The surface this antibody Fv covers on Ubiquitin-like protein 3 is a largely hydrophobic face of β-sheet and its adjoining loops, with an arginine at one edge and an acidic helical stretch at another. Nothing here is measured: structures and outcomes alike are computed predictions.

Target: MSSNVPADMINLRLILVSGKTKEFLFSPNDSASDIAKHVYDNWPMDWEEEQVSSPNILRLIYQGRFLHGNVTLGALKLPFGKTTVMHLVARETLPEPNSQGQRNREKTGESNCCVIL

Starting Fv: VH: DVQLQESGPSLVKPSQTLSLTCSVTGDIRNILLWSWIRKFPGNRLEYMGYVLIDGETKYNPSLKSRISITRDTSKNQYYLDLNSVTTEDTATYYCANIIYDYWGQGTLVTVSA VL: DIVLTQSPATLSVTPGNSVSLSCRASQSISSSAHWYQQKSHESPRLLIKYASELESGIPSRFSGSGSGTDFTLSINSVETEDFGMYFCQQNKGRSFTFGGGTKLEIK

Computed backbone of the complex, before any changes:
């Protein structure tokens, strides 16, 4: 496979829960929400079973962490000319950050407790 | 690479809860989900369900009243609890990630009085 | 939920001959059908993903075809190491199920 990724672009390989993958080119200025919208608007034909109703519920996961919508690829310092793997999932909200291990205020904090990924 | 190891009892009495642990080692940063799959004595496979990295689960409808899959990411462990077992739950249980084709060796659990 | 029906249940073949194994889905799964091999005392192994994509390290005598509801695994010139169980598996969206399996055995 040729690695004809432009020197100023970042190649993302997006992986779905189903295991389907697709590669997309983005600039360092693209945010996680820009990426979600682009993928939604250019939804691959072979992903029809995974189609979502809105780009707003698409979330990116990088190295086990959800990306907030305003995080840019440049802020992640991803390598140009190489493929970076991320997961694309459907979620209504981002999980809470793990701040002090599974503390729950009612029980000892919240219901499911956040854990470090 | 990634290695999976199932552990737990090999014998469980009817009506009790079958509880298994999957211990994972290796680089799991790109792994989204962990699954439990079982093989019955007649060599039929059944996908039981999965848990995602954020705790969301999806279960086989035939099991959903009895199954729980949970995780402890600080220990890299994933758990199966199957309630109210009968002799028909006798099987070899695998933890797996079928997207990357990672499988444990399997553990035989016999349900017998 | 989506049911996968495999046929035949058992297939007897002389090494060197070619075979085809069938998997039929109860509703369309597009190309989201995968094939696994499981030999005695081993964990399952992925052969074919997305109906026709040969997994790395799998011999080219294995091939897959189909879409929608009808899927086929073909083994061209069966070798003695190929005997065992074969399962189709689907993962349309987040629904994951296995077929009932086909036992490939020596004739």
């Amino acid at each position: 496979m040729s690695s004809n990724v432009p020197a100023d672009m970042i190649n993302l390989r997006l992986i779905l829960v189903s295991g389907k993958t697709k590669e997309f080119l983005f600039s360092p200025n693209d945010s996680a929400s820009d990426i979600a919208k682009h993928v939604y608007d250019n939804w691959p034909m072979d992903w029809e079973e995974e189609q979502v109703s809105s780009p707003n519920i698409l979330r990116l996961i990088y190295q086990g962490r959800f990306l907030h919508g305003n995080v840019t690829l440049g802020a992640l310092k991803l390598p140009f000319g190489k493929t970076t793997v991320m997961h694309l999932v459907a979620r209504e909200t981002l999980p809470e950050p793990n701040s002090q291990g599974q503390r729950n205020r009612e029980k000892t904090g919240e219901s499911n407790c956040c854990v470090i990924l | 690479d990634v290695q999976l190891q199932e552990s737990g009892p090999s014998l469980v009495k009817p009506s009790q809860t079958l509880s298994l642990t999957c211990s994972v080692t290796g680089d799991i940063r790109n792994i989204l989900l962990w699954s439990w799959i079982r093989k019955f004595p007649g060599n039929r496979l059944e996908y039981m369900g999965y848990v995602l990295i954020d705790g969301e689960t999806k279960y086989n409808p035939s099991l959903k009243s009895r199954i729980s899959i949970t995780r402890d990411t600080s220990k890299n462990q994933y758990y199966l609890d199957l309630n109210s077992v009968t002799t028909e739950d006798t099987a070899t249980y695998y933890c797996a990630n079928i997207i990357y084709d990672y499988w444990g060796q399997g553990t035989l659990v016999t349900v017998s009085a | 939920d989506i049911v996968l029906t495999q046929s035949p249940a058992t297939l007897s073949v002389t090494p060197g001959n070619s075979v085809s194994l069938s998997c039929r889905a109860s509703q369309s799964i597009s190309s989201s059908a995968h094939w696994y091999q499981q030999k005695s005392h081993e964990s399952p192994r992925l052969l074919i993903k997305y109906a026709s994509e040969l997994e790395s390290g799998i011999p080219s005598r294995f091939s897959g075809s189909g879409s929608g509801t009808d899927f086929t695994l073909s083994i061209n010139s069966v070798e003695t190491e190929d005997f065992g169980m074969y399962f189709c598996q689907q993962n349309k969206g987040r629904s994951f199920t296995f077929g009932g399996g086909t036992k490939l055995e020596i004739k």

Binder residues carry HC or LC for the heavy or light chain, and unprefixed residues belong to the target. Numbering runs sequentially along each chain rather than following an antibody scheme.

The first variant combines HC Leu32Tyr with LC Ser30Tyr. The leucine, in CDR-H1, rests against Val17, His87 and Val89, while the serine, in CDR-L1, hydrogen-bonds to Glu49. Basically, the pair pushes predicted binding sharply downward. No reliable pose emerges. Tyrosine may be too bulky for the leucine's niche, but either replacement could be responsible.

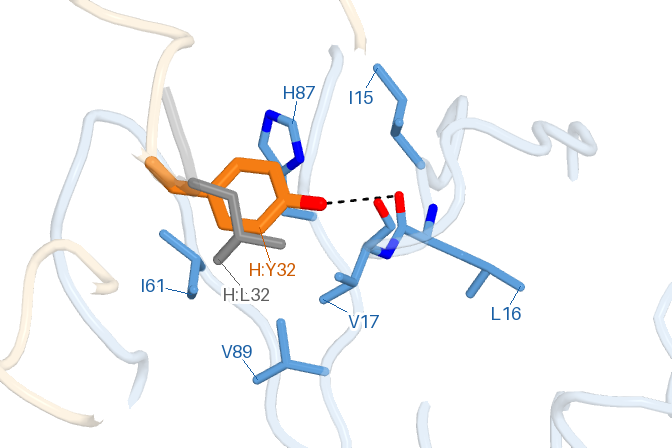
HC Leu32Tyr near Val17, His87 and Val89, with the old side chain gray, the new one orange and target residues blue. In every panel, a dashed line is a polar contact in that particular model; the discussion ignores those that don't recur across predictions.

LC Asn91Tyr replaces a CDR-L3 residue that hydrogen-bonds to the Ser18 backbone. Predicted affinity stays about where it was. The pose shifts, the ring lies against Val17 and Ser18, and HC Ile99 reaches Val17, so new packing may offset the lost hydrogen bond. The starting design remains the incumbent.

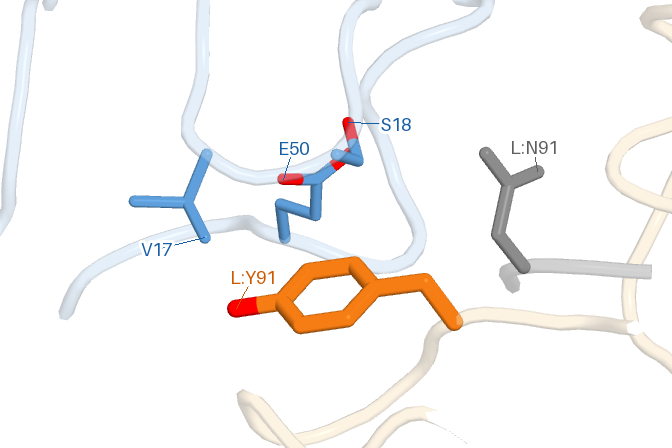
LC Asn91Tyr beside Val17, Ser18 and Glu50.

Next, HC Leu32Asp comes with LC Tyr50Phe. The leucine sits on the sheet as before; the CDR-L2 tyrosine touches Lys20 and hydrogen-bonds to the backbone of Ser18, Gly19 and Lys20. The modelled interaction loses strength against the incumbent, and the binder cannot be placed with confidence. Burying a carboxylate and deleting a bonded hydroxyl are both plausible costs, which this variant cannot separate.

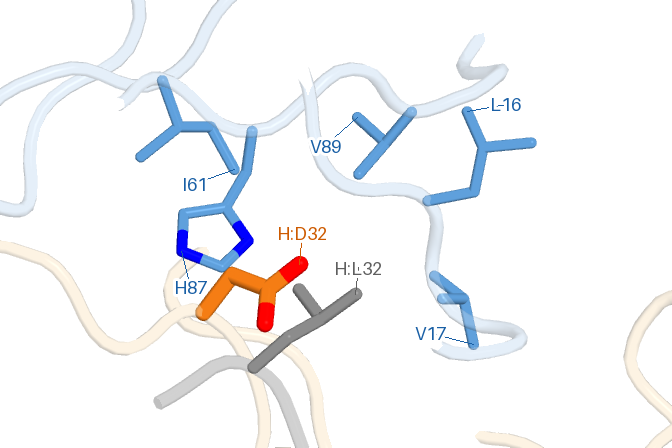
HC Leu32Asp among Val17, Ile61, His87 and Val89.

HC Leu52Phe enlarges a CDR-H2 residue that only grazes Val17 and Arg91. With it in place, the binder is predicted to roughly match the incumbent. In a shifted pose, the ring contacts Val17, Ile61, Val89 and Arg91. However, HC Leu32 trades Val17 and Val89 for Ile61, and HC Asn30 loses its backbone hydrogen bond to His87. Gains and losses seem to cancel, and the replacement is not kept.

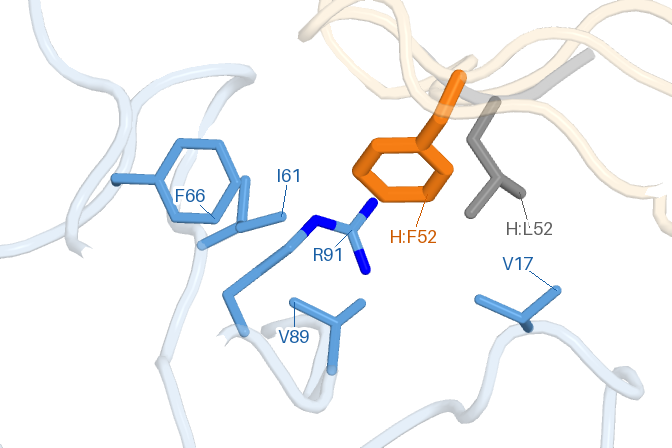
HC Leu52Phe with Val17, Ile61, Val89 and Arg91.

LC Gly93Arg and LC Phe96Trp change CDR-L3 together. The glycine makes only glancing contact with Ser18, Glu49 and Glu50, as the phenylalanine does with Val17. Basically, the pair pushes predicted binding far upward, and this becomes the incumbent. The arginine forms salt bridges with Glu48 and Glu49, and the tryptophan covers Val17 and Ser18. As the pose adjusts, HC Leu33 meets Val17, LC Tyr50 releases Lys20, and LC Lys92 leaves Glu49 for a backbone hydrogen bond with Lys20. Charge pairing and fuller burial of Val17 could both contribute.

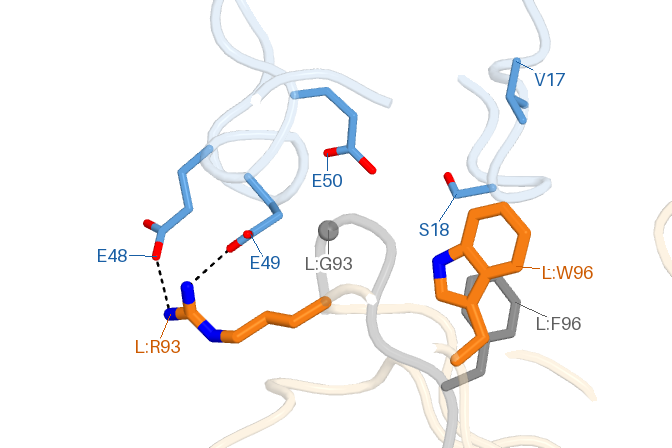
LC Gly93Arg and LC Phe96Trp with Val17, Ser18, Glu48 and Glu49.

HC Leu32Arg with LC Lys92Leu alters both the leucine facing Val17, His87 and Val89 and the lysine now bonded to Lys20. Predicted affinity falls far below the incumbent's. There is no trustworthy pose to inspect, though a long, charged side chain on a hydrophobic patch is a natural suspect.

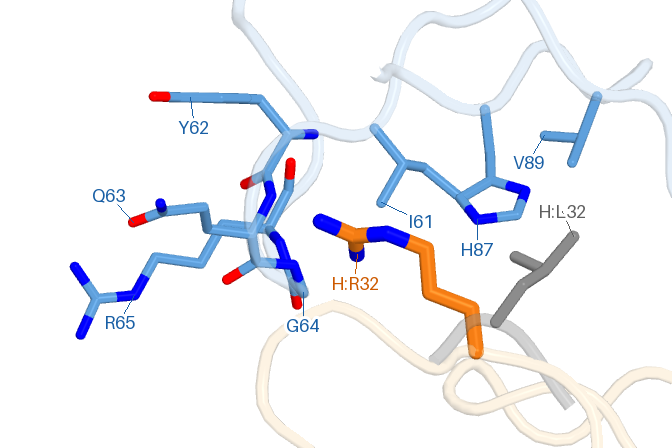
HC Leu32Arg, laid onto the earlier design's pose, near Ile61, Gly64, His87 and Val89.

HC Glu56Arg reverses the charge of a CDR-H2 residue that lies along Arg91 and forms a salt bridge with it. The computed interaction weakens. In a shifted pose, the new arginine touches Glu92 and hydrogen-bonds to the Ala90 backbone, while HC Asp54 loses its own salt bridge to Arg91. Disturbing the hold on Arg91 probably costs more than the new contacts return.

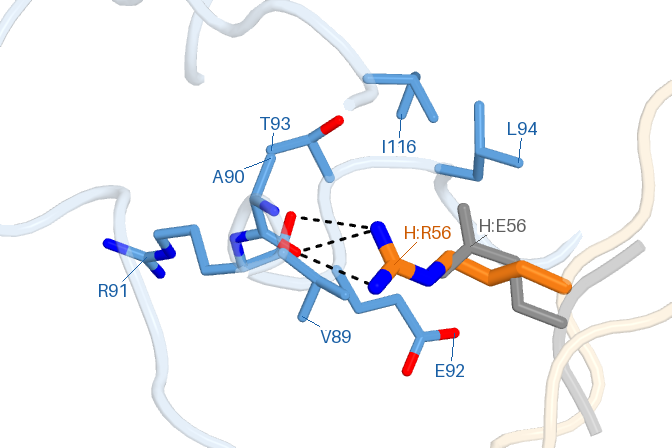
HC Glu56Arg near Ala90, Arg91 and Glu92.

HC Ile99Met changes a CDR-H3 residue resting on Ile15 and Gly19. With methionine in place, the binder is expected to underperform the incumbent by a wide margin. The new side chain merely brushes Ser18, the pose moves, and HC Leu33 comes off Val17. Isoleucine's branched shape may provide a fit that flexible methionine cannot.

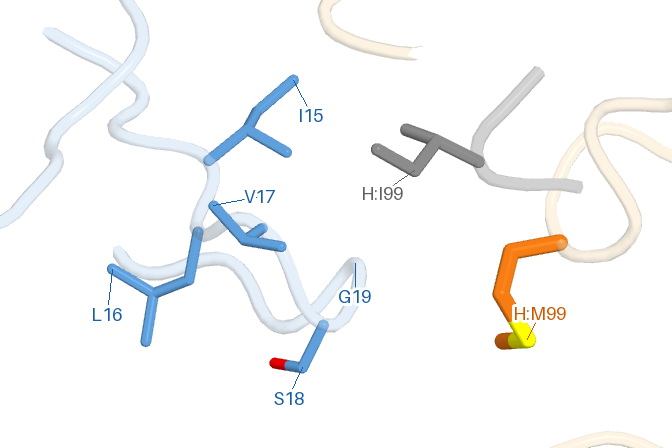
HC Ile99Met beside the target segment from Ile15 to Gly19.

HC Leu52Tyr revisits the leucine that skims Val17 and Arg91. Basically, it drives predicted binding steeply downward. The ring reaches Val17, Ile61 and Val89, disrupting the HC Leu32 and HC Asn30 contacts much as phenylalanine does. Since phenylalanine is tolerated, those losses alone do not explain the drop. The hydroxyl, the lack of packing against Arg91 or the altered CDR-L3 background might matter.

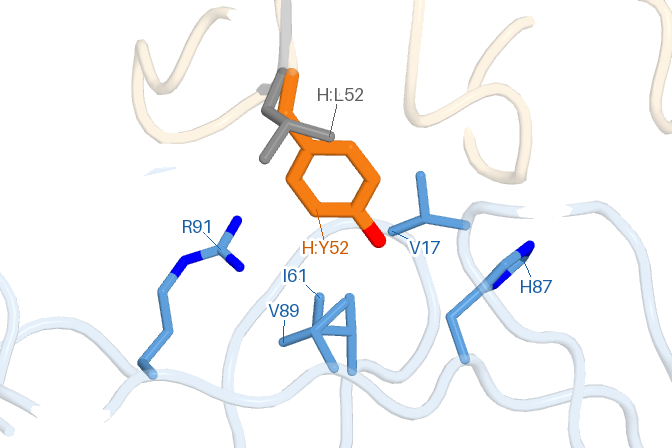
HC Leu52Tyr near Val17, Ile61 and Val89, with the old binder laid onto the new pose.

HC Glu56Asp shortens the acid lying along Arg91, while LC Trp96Phe removes the indole from Val17 and Ser18. Predicted affinity diminishes. Aspartate keeps the salt bridge but loses the packing, phenylalanine scarcely reaches Val17, and HC Leu33 also leaves Val17 as the pose shifts. Reduced contact at either site could account for the result.

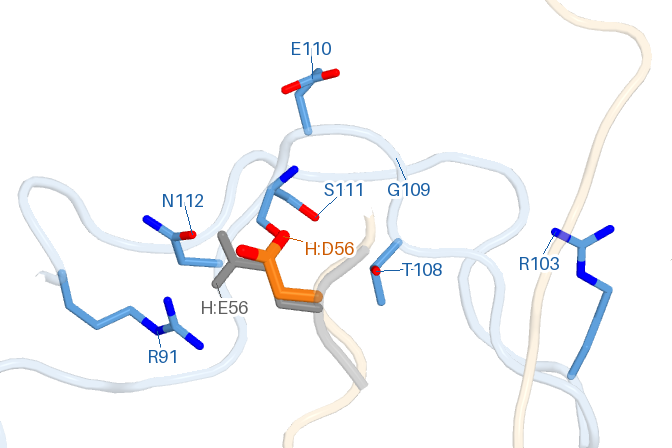
HC Glu56Asp with Arg91, Arg103 and Ser111.

HC Leu32Arg now appears alone, replacing the leucine against Val17, His87 and Val89. The modelled interaction loses a great deal of strength, again without a dependable pose. This replacement is therefore damaging by itself. Taken with the tyrosine and aspartate variants, it suggests that the site suits a modestly sized, nonpolar side chain.

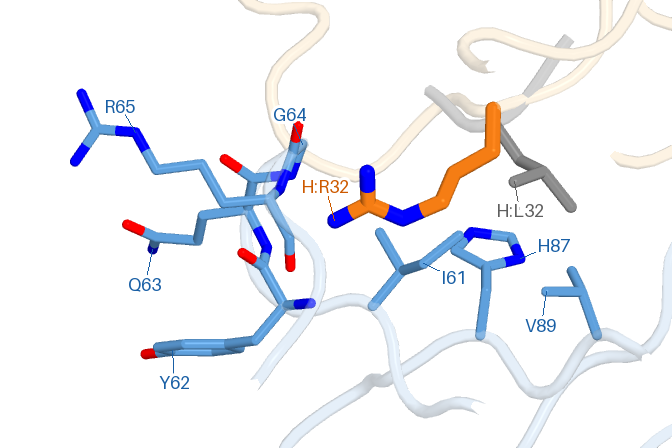
HC Leu32Arg alone, laid onto the earlier design's pose, beside Ile61, His87 and Val89.

HC Glu56Gly removes the side chain paired with Arg91. With glycine in place, the binder is predicted to underperform the incumbent. Little contact with Arg91 survives. Arginine, aspartate and glycine all forfeit glutamate's packing there, so its reach may matter as well as its charge.

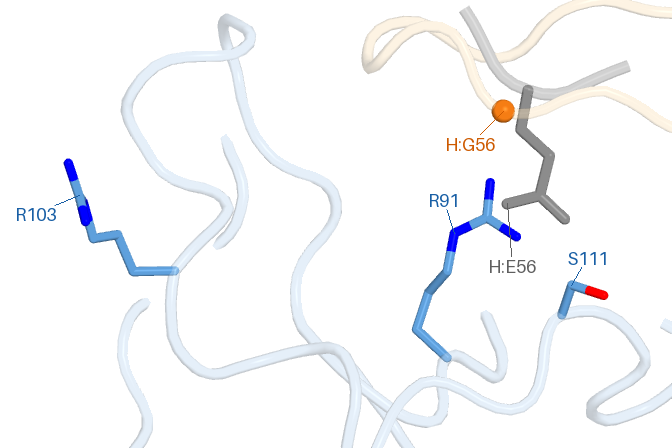
HC Glu56Gly near Arg91, Arg103 and Ser111.

LC Arg93Gly takes away the arginine bridging Glu48 and Glu49, leaving LC Trp96 in place. Basically, the reversion pushes predicted binding downward. Glycine makes no lasting target contact, the pose shifts, and LC Tyr50 loses its hydrogen bond to Gly19. The arginine thus contributes in its own right, probably by complementing the acidic helix.

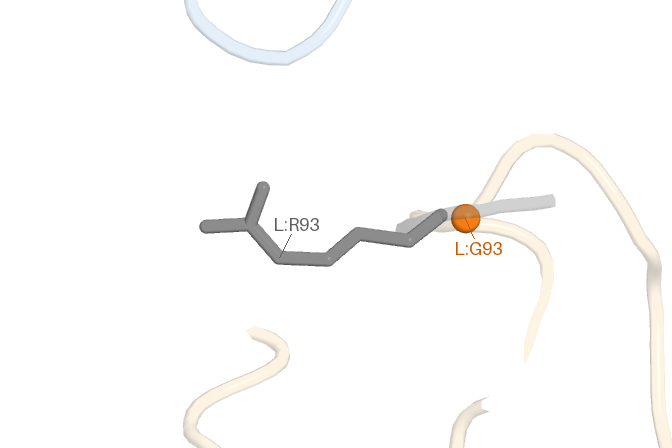
LC Arg93Gly, with the old binder laid onto the new pose and no target residue close enough to draw.

HC Lys58Tyr replaces a CDR-H2 lysine touching Cys114, near the target's C-terminus. Predicted affinity improves, and the variant becomes the incumbent. The contacts do not explain why: the tyrosine finds no steady partner on the target, and HC Glu56 even loses its salt bridge to Arg91.

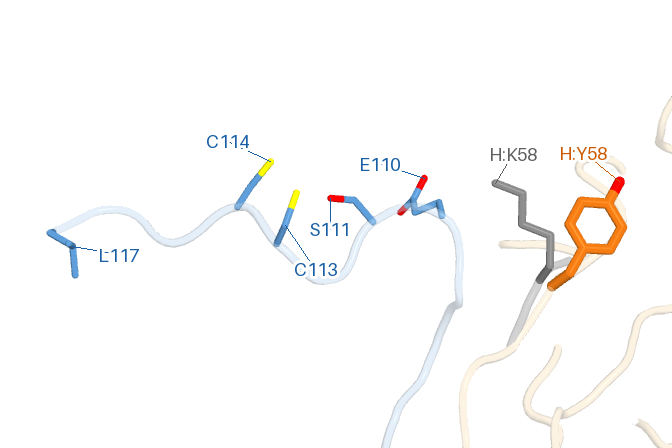
HC Lys58Tyr near Glu110, Cys113, Cys114 and Leu117.

LC Ser32Phe enlarges a CDR-L1 residue that hardly reaches Lys20. The computed interaction gains strength, and this replacement is carried forward too. The ring settles against Lys20 and Asp46, and in the adjusted pose LC Lys92 exchanges packing against Glu48 for a salt bridge with Glu49. Phenylalanine probably fills space that serine leaves open beside the aliphatic stem of Lys20.

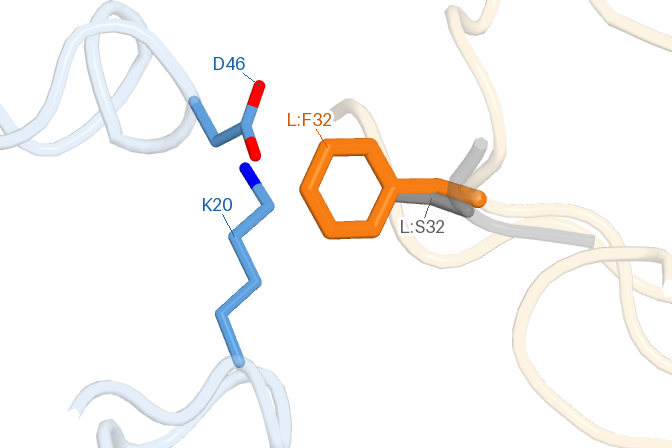
LC Ser32Phe with Lys20 and Asp46.

LC Asn91Tyr returns on this newer background, again replacing the asparagine bonded to the Ser18 backbone. With it in place, the binder is expected to underperform the incumbent. The ring lies against Ser18 but lacks the Val17 contact it makes in the starting background. Perhaps, with LC Trp96 already covering Val17, there is less to gain in exchange for the hydrogen bond.

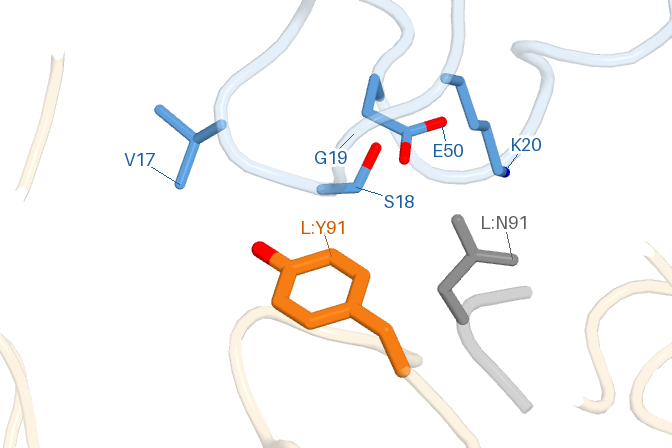
LC Asn91Tyr beside Val17, Ser18, Gly19 and Lys20.

The best design overall carries HC Lys58Tyr, LC Ser32Phe, LC Gly93Arg and LC Phe96Trp. Its predicted binding is far better than the starting design's, and its interface is modelled with confidence.

Final Fv: VH: DVQLQESGPSLVKPSQTLSLTCSVTGDIRNILLWSWIRKFPGNRLEYMGYVLIDGETYYNPSLKSRISITRDTSKNQYYLDLNSVTTEDTATYYCANIIYDYWGQGTLVTVSA VL: DIVLTQSPATLSVTPGNSVSLSCRASQSISSFAHWYQQKSHESPRLLIKYASELESGIPSRFSGSGSGTDFTLSINSVETEDFGMYFCQQNKRRSWTFGGGTKLEIK

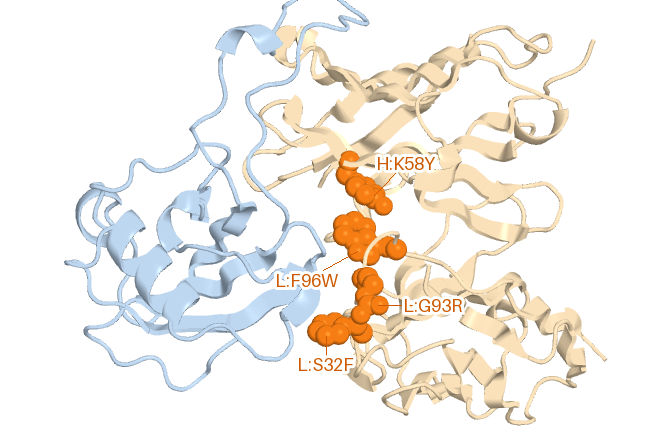
The whole final complex, with the target pale blue, the binder pale orange and side chains that differ from the start as orange spheres.

Against this target, the predictions favor a closely fitted hydrophobic centre: leucine at HC 32 against Val17, His87 and Val89, branched isoleucine at HC 99 over Gly19, and probably tryptophan at LC 96, though its contribution is never isolated. Around these, they favor hydrogen bonds from LC Asn91 and LC Tyr50 to the backbone of Ser18 and Gly19, and an aromatic ring at LC 32 against Lys20 and Asp46. At the edges, they favor arginine at LC 93 facing the acidic helix, and acids at HC 54 and HC 56 facing Arg91, the latter long enough to lie along it. Tyrosine at HC 58 helps for no evident reason. They disfavor charge, and possibly bulk, at HC 32, methionine at HC 99, and arginine or glycine at HC 56. Once CDR-L3 carries its arginine and tryptophan, they also disfavor tyrosine at HC 52 or LC 91.